# Designing a minibinder for an excisionase family protein

The starting design is an 82-residue minibinder with no confidently predicted way of sitting on its target, an excisionase family DNA binding protein from Sphingomonadaceae. All structures and binding outcomes here are computed, and none comes from an experiment.

Starting design: SIIKKIMKKIKDFKLMYKYAPTGEDQKGYLKELGESMKKEGFSKEDQILTIKTSIAYAESQPESKKKKRVLKLLRKLLKEVQ

Target: MLKQKEHHMTPMTVSIAETIRATSLSQATIYRMIGRGEIETVKVGGRRLVKMASLRQLIGDGAEAQ

Predicted complex (target, then binder):
């Protein structure tokens, strides 16, 4: 059963700039992670957007490790 | 070794070139590149070498709007370091 949200929409994708701000990781680190497949992206209209599900999995995997 | 640090910067630049499709992404990365070289103690000569090597890589790539934009940004960065 989906959790009911109070008038908010969670984006399914975010920009690389938004990802940097949200994670506090360097831009070089983000591109390394994209190249290694640790962050999944899609190209839309000439932009590269980060899949939120991938970002959540990354953050959860890091918390699980320690 | 400074050679290893330079090679790492070039490898990271190639990843950015491959994955960063917009001018804003490219501009942000190159600003970070310039700042990181100074923070990591690169001499002016080593900064110039890193930038010139990145220019050579981009020049070797197929013609595209990305190539033109990245080269313009790299040449600006080179001028600021010199």
């Amino acid at each position: 059963m989906l959790k009911q949200k109070e008038h908010h929409m969670t984006p399914m994708t975010v920009s690389i700039a938004e990802t940097i701000r949200a994670t506090s990781l360097s831009q070089a680190t983000i591109y390394r992670m994209i190249g290694r497949g640790e962050i999944e992206t899609v190209k839309v209209g000439g932009r590269r957007l980060v899949k939120m599900a991938s970002l959540r999995q990354l953050i959860g995997d890091g918390a699980e490790a320690q | 070794s400074i050679i290893k640090k330079i090679m790492k910067k070039i490898k990271d630049f190639k990843l950015m070139y491959k994955y960063a499709p917009t001018g804003e992404d490219q501009k942000g990365y190159l600003k970070e590149l310039g700042e990181s070289m100074k923070k990591e103690g690169f001499s002016k000569e080593d900064q110039i070498l890193t930038i010139k090597t990145s220019i050579a890589y981009a020049e070797s790539q197929p013609e595209s709007k990305k190539k033109k934009r990245v080269l313009k940004l790299l040449r600006k960065l080179l001028k600021e370091v010199q």

Each round mutates the best design so far, and mutations carry forward only when they improve on it.

## The binder's loop and its flanking helices

Q: What is the expected affinity change for the D12K, P21K variant?

A: A decrease. Both mutations add lysine, one in helix 1 and one in the following loop. Neither this variant nor the start settles into a reliable pose, so contacts cannot explain the drop.

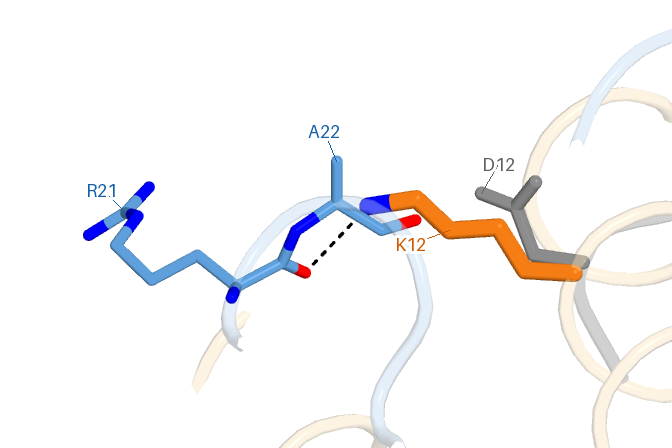
D12K near target R21 and A22, with the old binder laid onto the new pose, the old side chain gray, the new one orange and target residues blue. Only one of the repeated predictions is pictured each time, with dashes for its possible hydrogen bonds; some don't hold up in repeat predictions, and the text doesn't count them.

Q: Is predicted binding impaired by A20I?

A: Yes, it is impaired. The loop gains a bulkier hydrophobic side chain, but the binder's placement remains uncertain and the cause is unclear. The starting design stays.

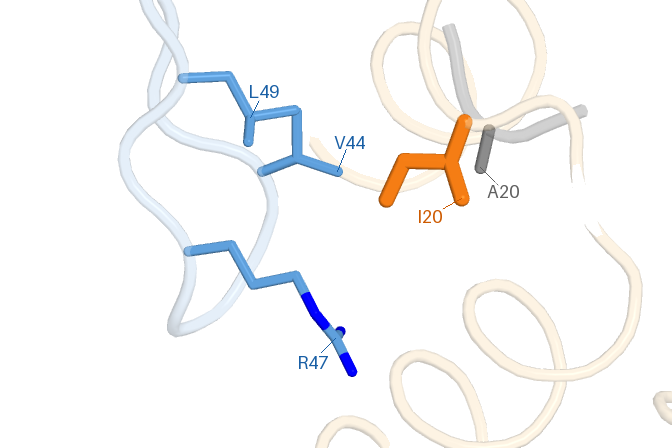
A20I near target V44, R47 and L49, with the old binder laid onto the new pose.

Q: After P21D, is the binder predicted to hold the target more or less avidly?

A: Far more avidly. A well-defined pose now emerges, in which the loop's new aspartate forms salt bridges with K43 and R48 on the target's strands. A negative charge beside these basic residues plausibly anchors the binder. P21D carries forward.

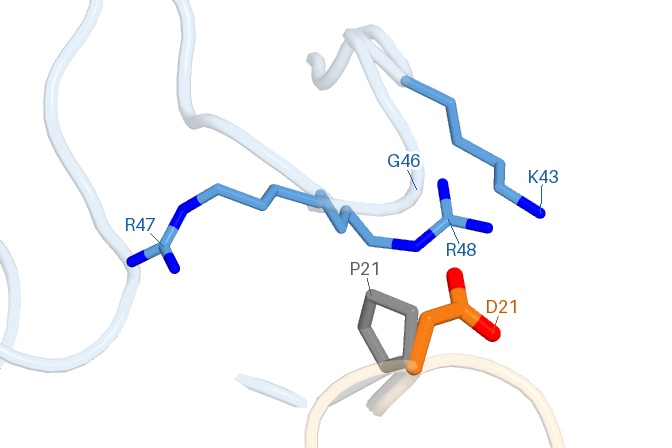
P21D with target K43, G46, R47 and R48.

Q: What affinity change is expected from Y19K with Y29F?

A: A large decrease. In the best design so far, Y19 of helix 1 rests against target Y31, I34, G35 and R48, with a backbone hydrogen bond to that arginine. Y29 of helix 2 lies against target Q27, A28 and Y31, with a backbone hydrogen bond to the glutamine. The variant has no dependable pose. Lysine may suit the largely nonpolar patch poorly, but this round cannot separate the mutations.

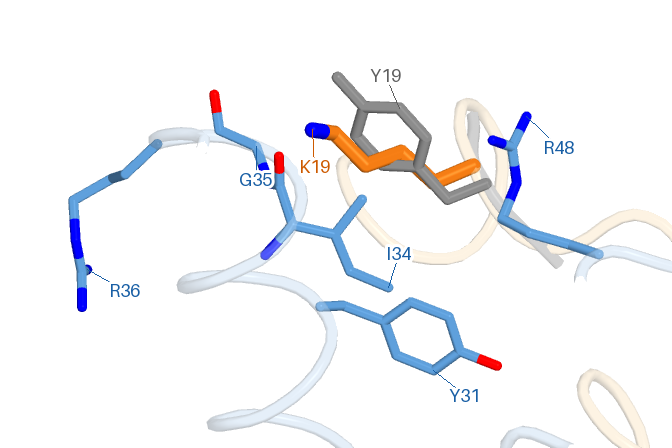
Y19K laid onto the earlier pose, near target Y31, I34, G35 and R48.

Q: Do D21H and D25I impair modelled binding?

A: Yes, severely. D21 supplies the salt bridges to target K43 and R48, while D25 in helix 2 touches target I16. With both acids replaced, the binder can no longer be placed reliably. Losing the loop's charge is a likely contributor, though D25I may also matter.

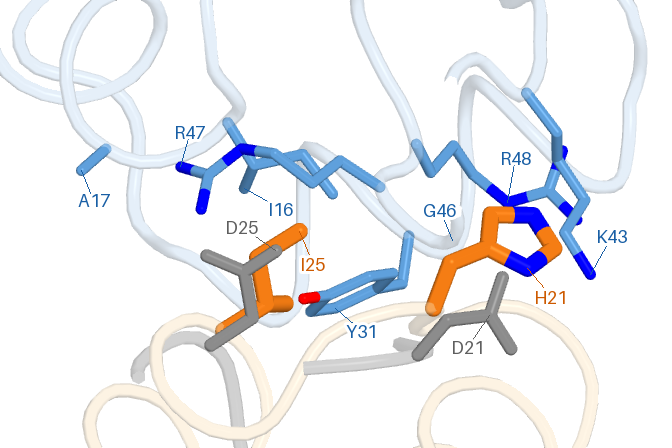
D25I and D21H laid onto the earlier pose, near target I16, A17, K43 and R48.

## Along helix 1

Q: After K18H, is modelled binding more or less avid?

A: Apparently neither; it looks unchanged. Lysine only grazes target R48, and histidine does the same, which suggests that this position contributes little. The best design so far keeps K18.

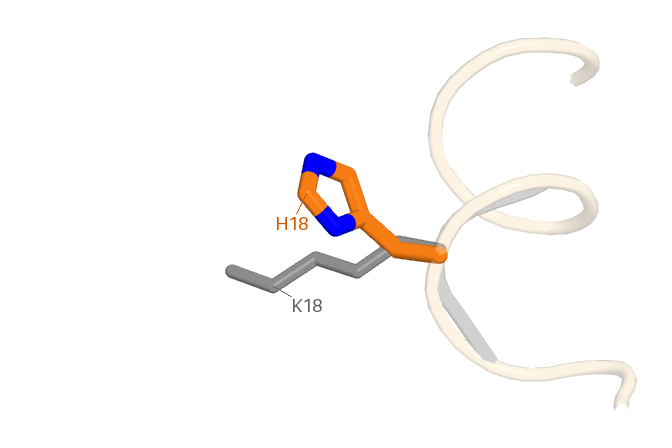
K18H, with no target residue close enough to be drawn.

Q: How is affinity expected to change with I3V and K11E?

A: It increases. Neither helix 1 position makes a lasting contact with the target before or after, so the contacts do not explain the gain. An effect on helix stability or overall charge is possible. Both mutations carry forward alongside P21D.

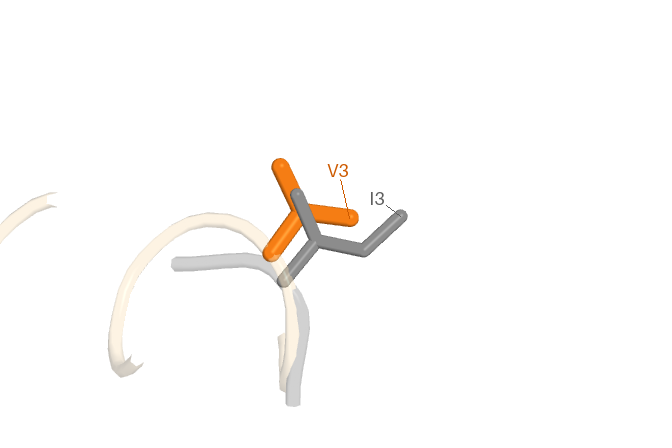
I3V, with no target residue within drawing distance.

Q: Is computed binding impaired by L15F?

A: Yes. Leucine sits against target Y31 and R32, and phenylalanine keeps those contacts while also reaching target G35. Meanwhile, a backbone hydrogen bond to target Q27 passes from binder D25 to G28. The larger ring may nudge the binder out of its preferred seat, so touching more of the target need not help.

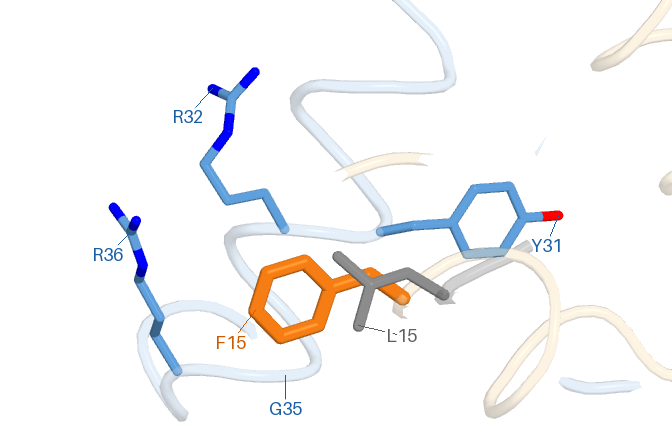
L15F with target Y31, R32, G35 and R36.

Q: Does M16R make predicted binding more or less avid?

A: Much less avid. Methionine lies against the ring of target Y31, whereas the arginine variant has no trustworthy pose. A charged group is probably hard to accommodate where a flexible, nonpolar side chain fits.

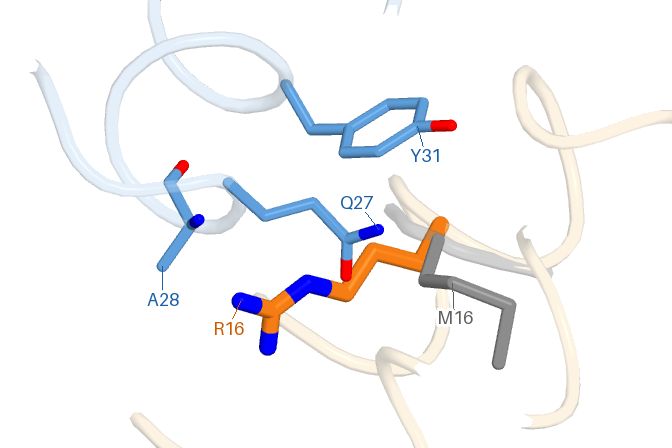
M16R with target Q27, A28 and Y31.

## Where both helices meet the target

Q: What is the expected affinity change for Y19L with E32R?

A: A steep decrease. Y19L removes the aromatic ring that meets target Y31, I34, G35 and R48. E32R replaces a helix 2 glutamate that touches target S26 and Q27 and hydrogen-bonds to the backbone of target Q27 and A28. The pose becomes uncertain, and this round alone cannot apportion the loss.

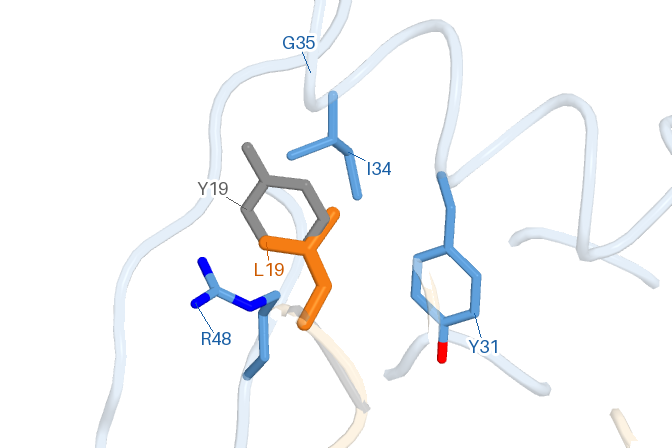
Y19L with target Y31, I34, G35 and R48.

Q: Is predicted binding impaired by E32R alone?

A: Yes, greatly. Arginine makes a hydrogen bond to target Q27, but the glutamate's bonds to the backbone of target Q27 and A28 are gone. Those residues begin a helix, where exposed backbone NH groups typically welcome a carboxylate. Arginine, itself a hydrogen-bond donor, probably cannot fill that role.

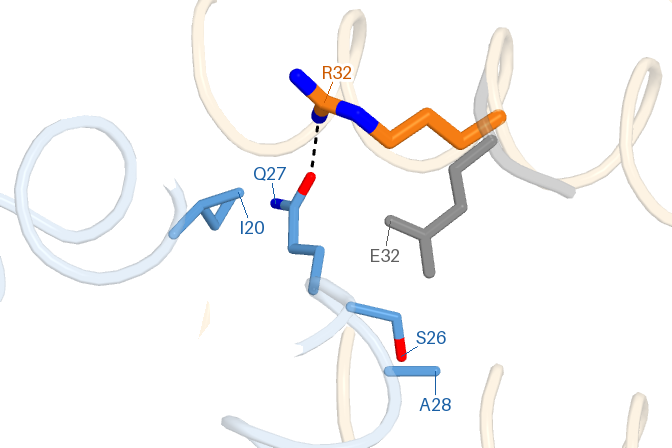
E32R with target I20, S26, Q27 and A28.

## Around the target's basic side chains

Q: After K8Q and D21Y, is the binder expected to bind more or less avidly?

A: Far less avidly. K8Q removes a helix 1 positive charge close to target R32, leaving only a glancing contact. Y21 leans on target K43 and R48 and hydrogen-bonds to the latter, but cannot form the aspartate's salt bridges. Helix 2 also rearranges its bonds to target Q27, and binder E32 loses the backbone of target A28. These losses seem to outweigh any relief from repulsion.

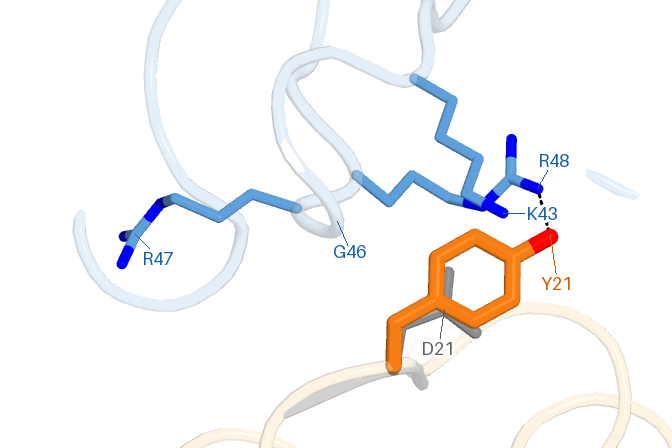
D21Y with target K43, G46, R47 and R48.

Q: What affinity change is expected for D21G?

A: A large decrease. Glycine merely brushes target G46 and R48, and the salt bridges disappear. Target Q27 also trades its bond with binder D25 for new ones with G28 and E32. This single mutation supports the importance of the acid, although a more flexible loop could add to the cost.

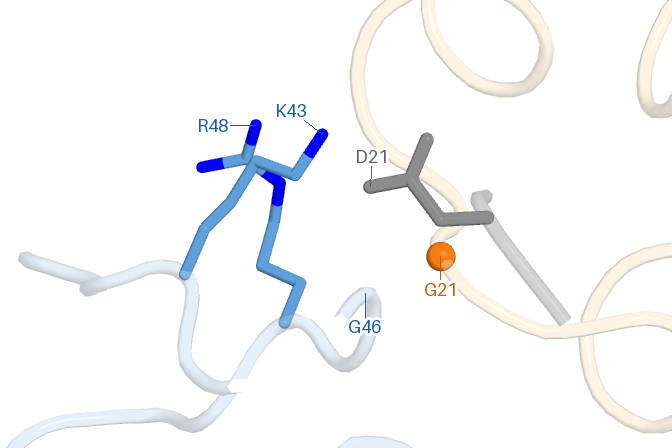
D21G with target K43, G46 and R48.

Q: Do D12S and E24Q impair computed binding?

A: Yes, sharply. Serine still touches target A28 but lacks the salt bridge from D12 to target R32. In helix 2, E24Q gives up a faint contact with target A17. Elsewhere, binder D21 loses its bridge to target R48, and the hydrogen bonds around target Q27 and A28 shift. D12S looks the likelier cause, but it is not tested alone.

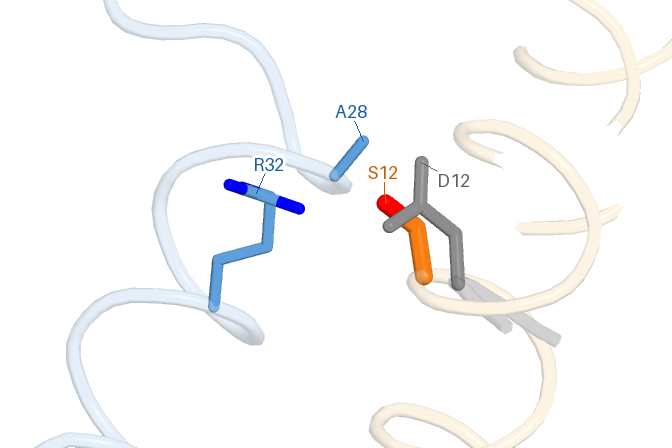
D12S with target A28 and R32.

Q: With D21E and E35R, is predicted binding more or less avid?

A: Less avid, it seems. Glutamate preserves the loop's salt bridges to target K43 and R48 and adds packing against target K43 and R47. Binder position 35, in helix 2, has no stable target contact either way. These contacts do not account for the decline, and the pair is dropped.

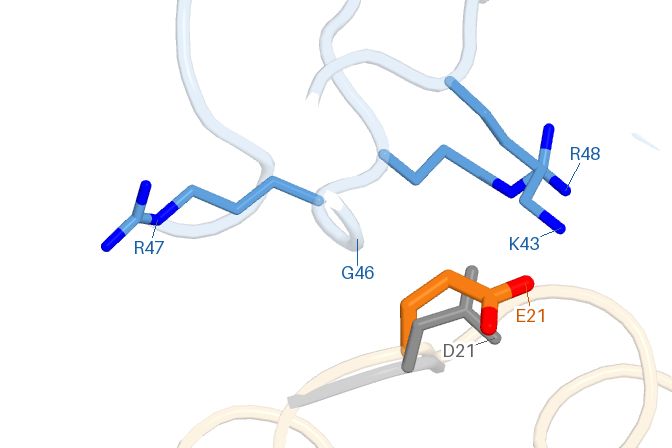
D21E with target K43, G46, R47 and R48.

Q: How is affinity expected to change with D12P and L15I?

A: It falls steeply. D12 contacts target A28 and pairs with target R32, while L15 lies against target Y31 and R32. The variant cannot be placed with confidence. Proline removes the charge and tends to disrupt helices, and isoleucine branches closer to the backbone than leucine, so either could disturb this face of helix 1.

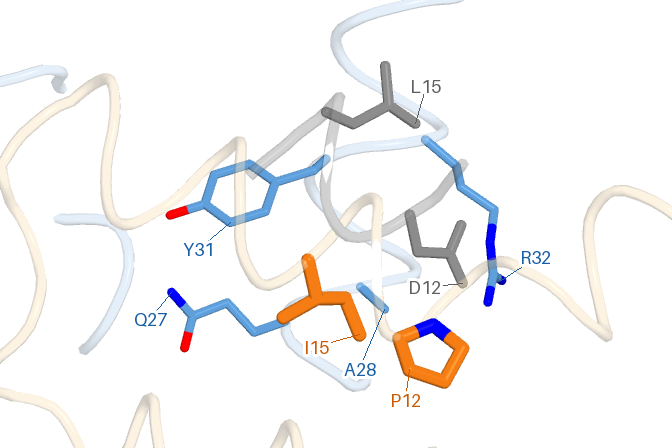
D12P and L15I laid onto the earlier pose, near target Q27, A28, Y31 and R32.

Q: Is modelled binding impaired by Y19F?

A: Yes, it is weakened. Phenylalanine retains the packing against target Y31, I34, G35 and R48, along with the backbone hydrogen bond. The tyrosine hydroxyl therefore seems useful, although the contacts do not show why.

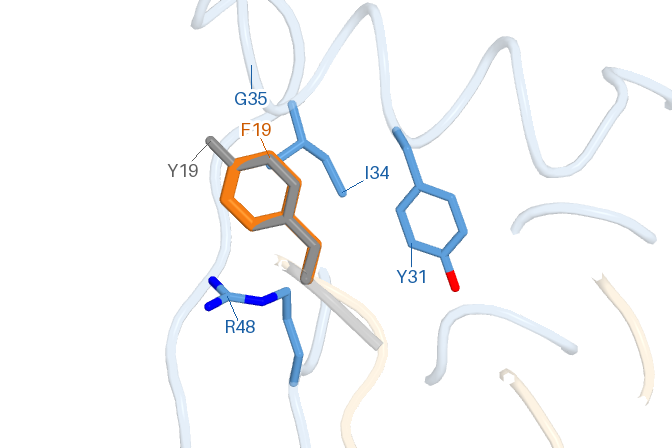
Y19F with target Y31, I34, G35 and R48.

Q: After D21E alone, is the binder predicted to bind more or less avidly?

A: More avidly. Glutamate keeps the salt bridges to target K43 and R48, and its longer side chain settles against target K43 and R47. The extra reach probably improves the fit while preserving the charge. D21E is kept, and the result points to E35R as the liability in the earlier pairing.

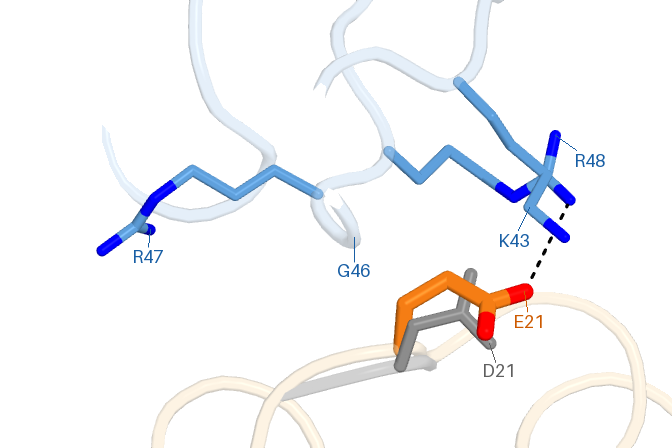
D21E with target K43, G46, R47 and R48.

## The whole interface

The best design overall carries I3V, K11E and P21E relative to the start. Its predicted binding is far better, and its interface is modelled with confidence.

Final design: SIVKKIMKKIEDFKLMYKYAETGEDQKGYLKELGESMKKEGFSKEDQILTIKTSIAYAESQPESKKKKRVLKLLRKLLKEVQ

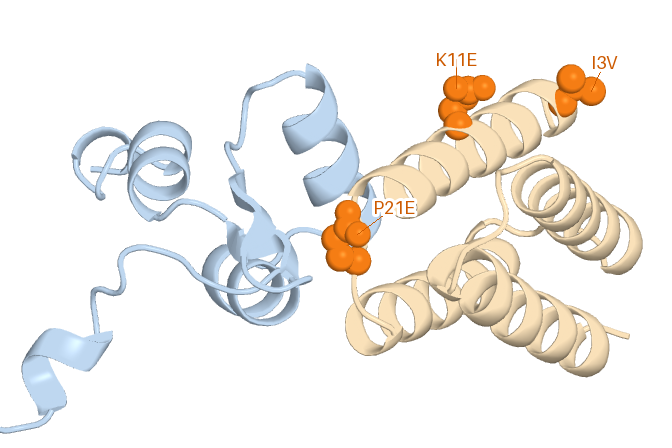
The final complex, with the target pale blue, the binder pale orange and side chains that differ from the start as orange spheres.

The predictions favor a binder that covers target Y31 with nonpolar and aromatic side chains and places acids around that patch. Binder L15, M16, Y19, A20 and Y29 provide the cover. Leucine is preferred to phenylalanine at 15, methionine to arginine at 16, and tyrosine to phenylalanine at 19.

Among the acids, binder position 21 pairs with target K43 and R48, with glutamate favored over aspartate. Binder E32 accepts hydrogen bonds from the backbone of target Q27 and A28. Binder D12 pairs with target R32, though the evidence for it comes only from double mutations. Binder T22 and D25 extend the interface to target R47 and I16, respectively.

The predictions argue against removing or reversing the charges at binder positions 12, 21 and 32, and against putting basic residues into the nonpolar patch. They also suggest care away from direct contacts, where I3V with K11E helps and E35R appears to hurt.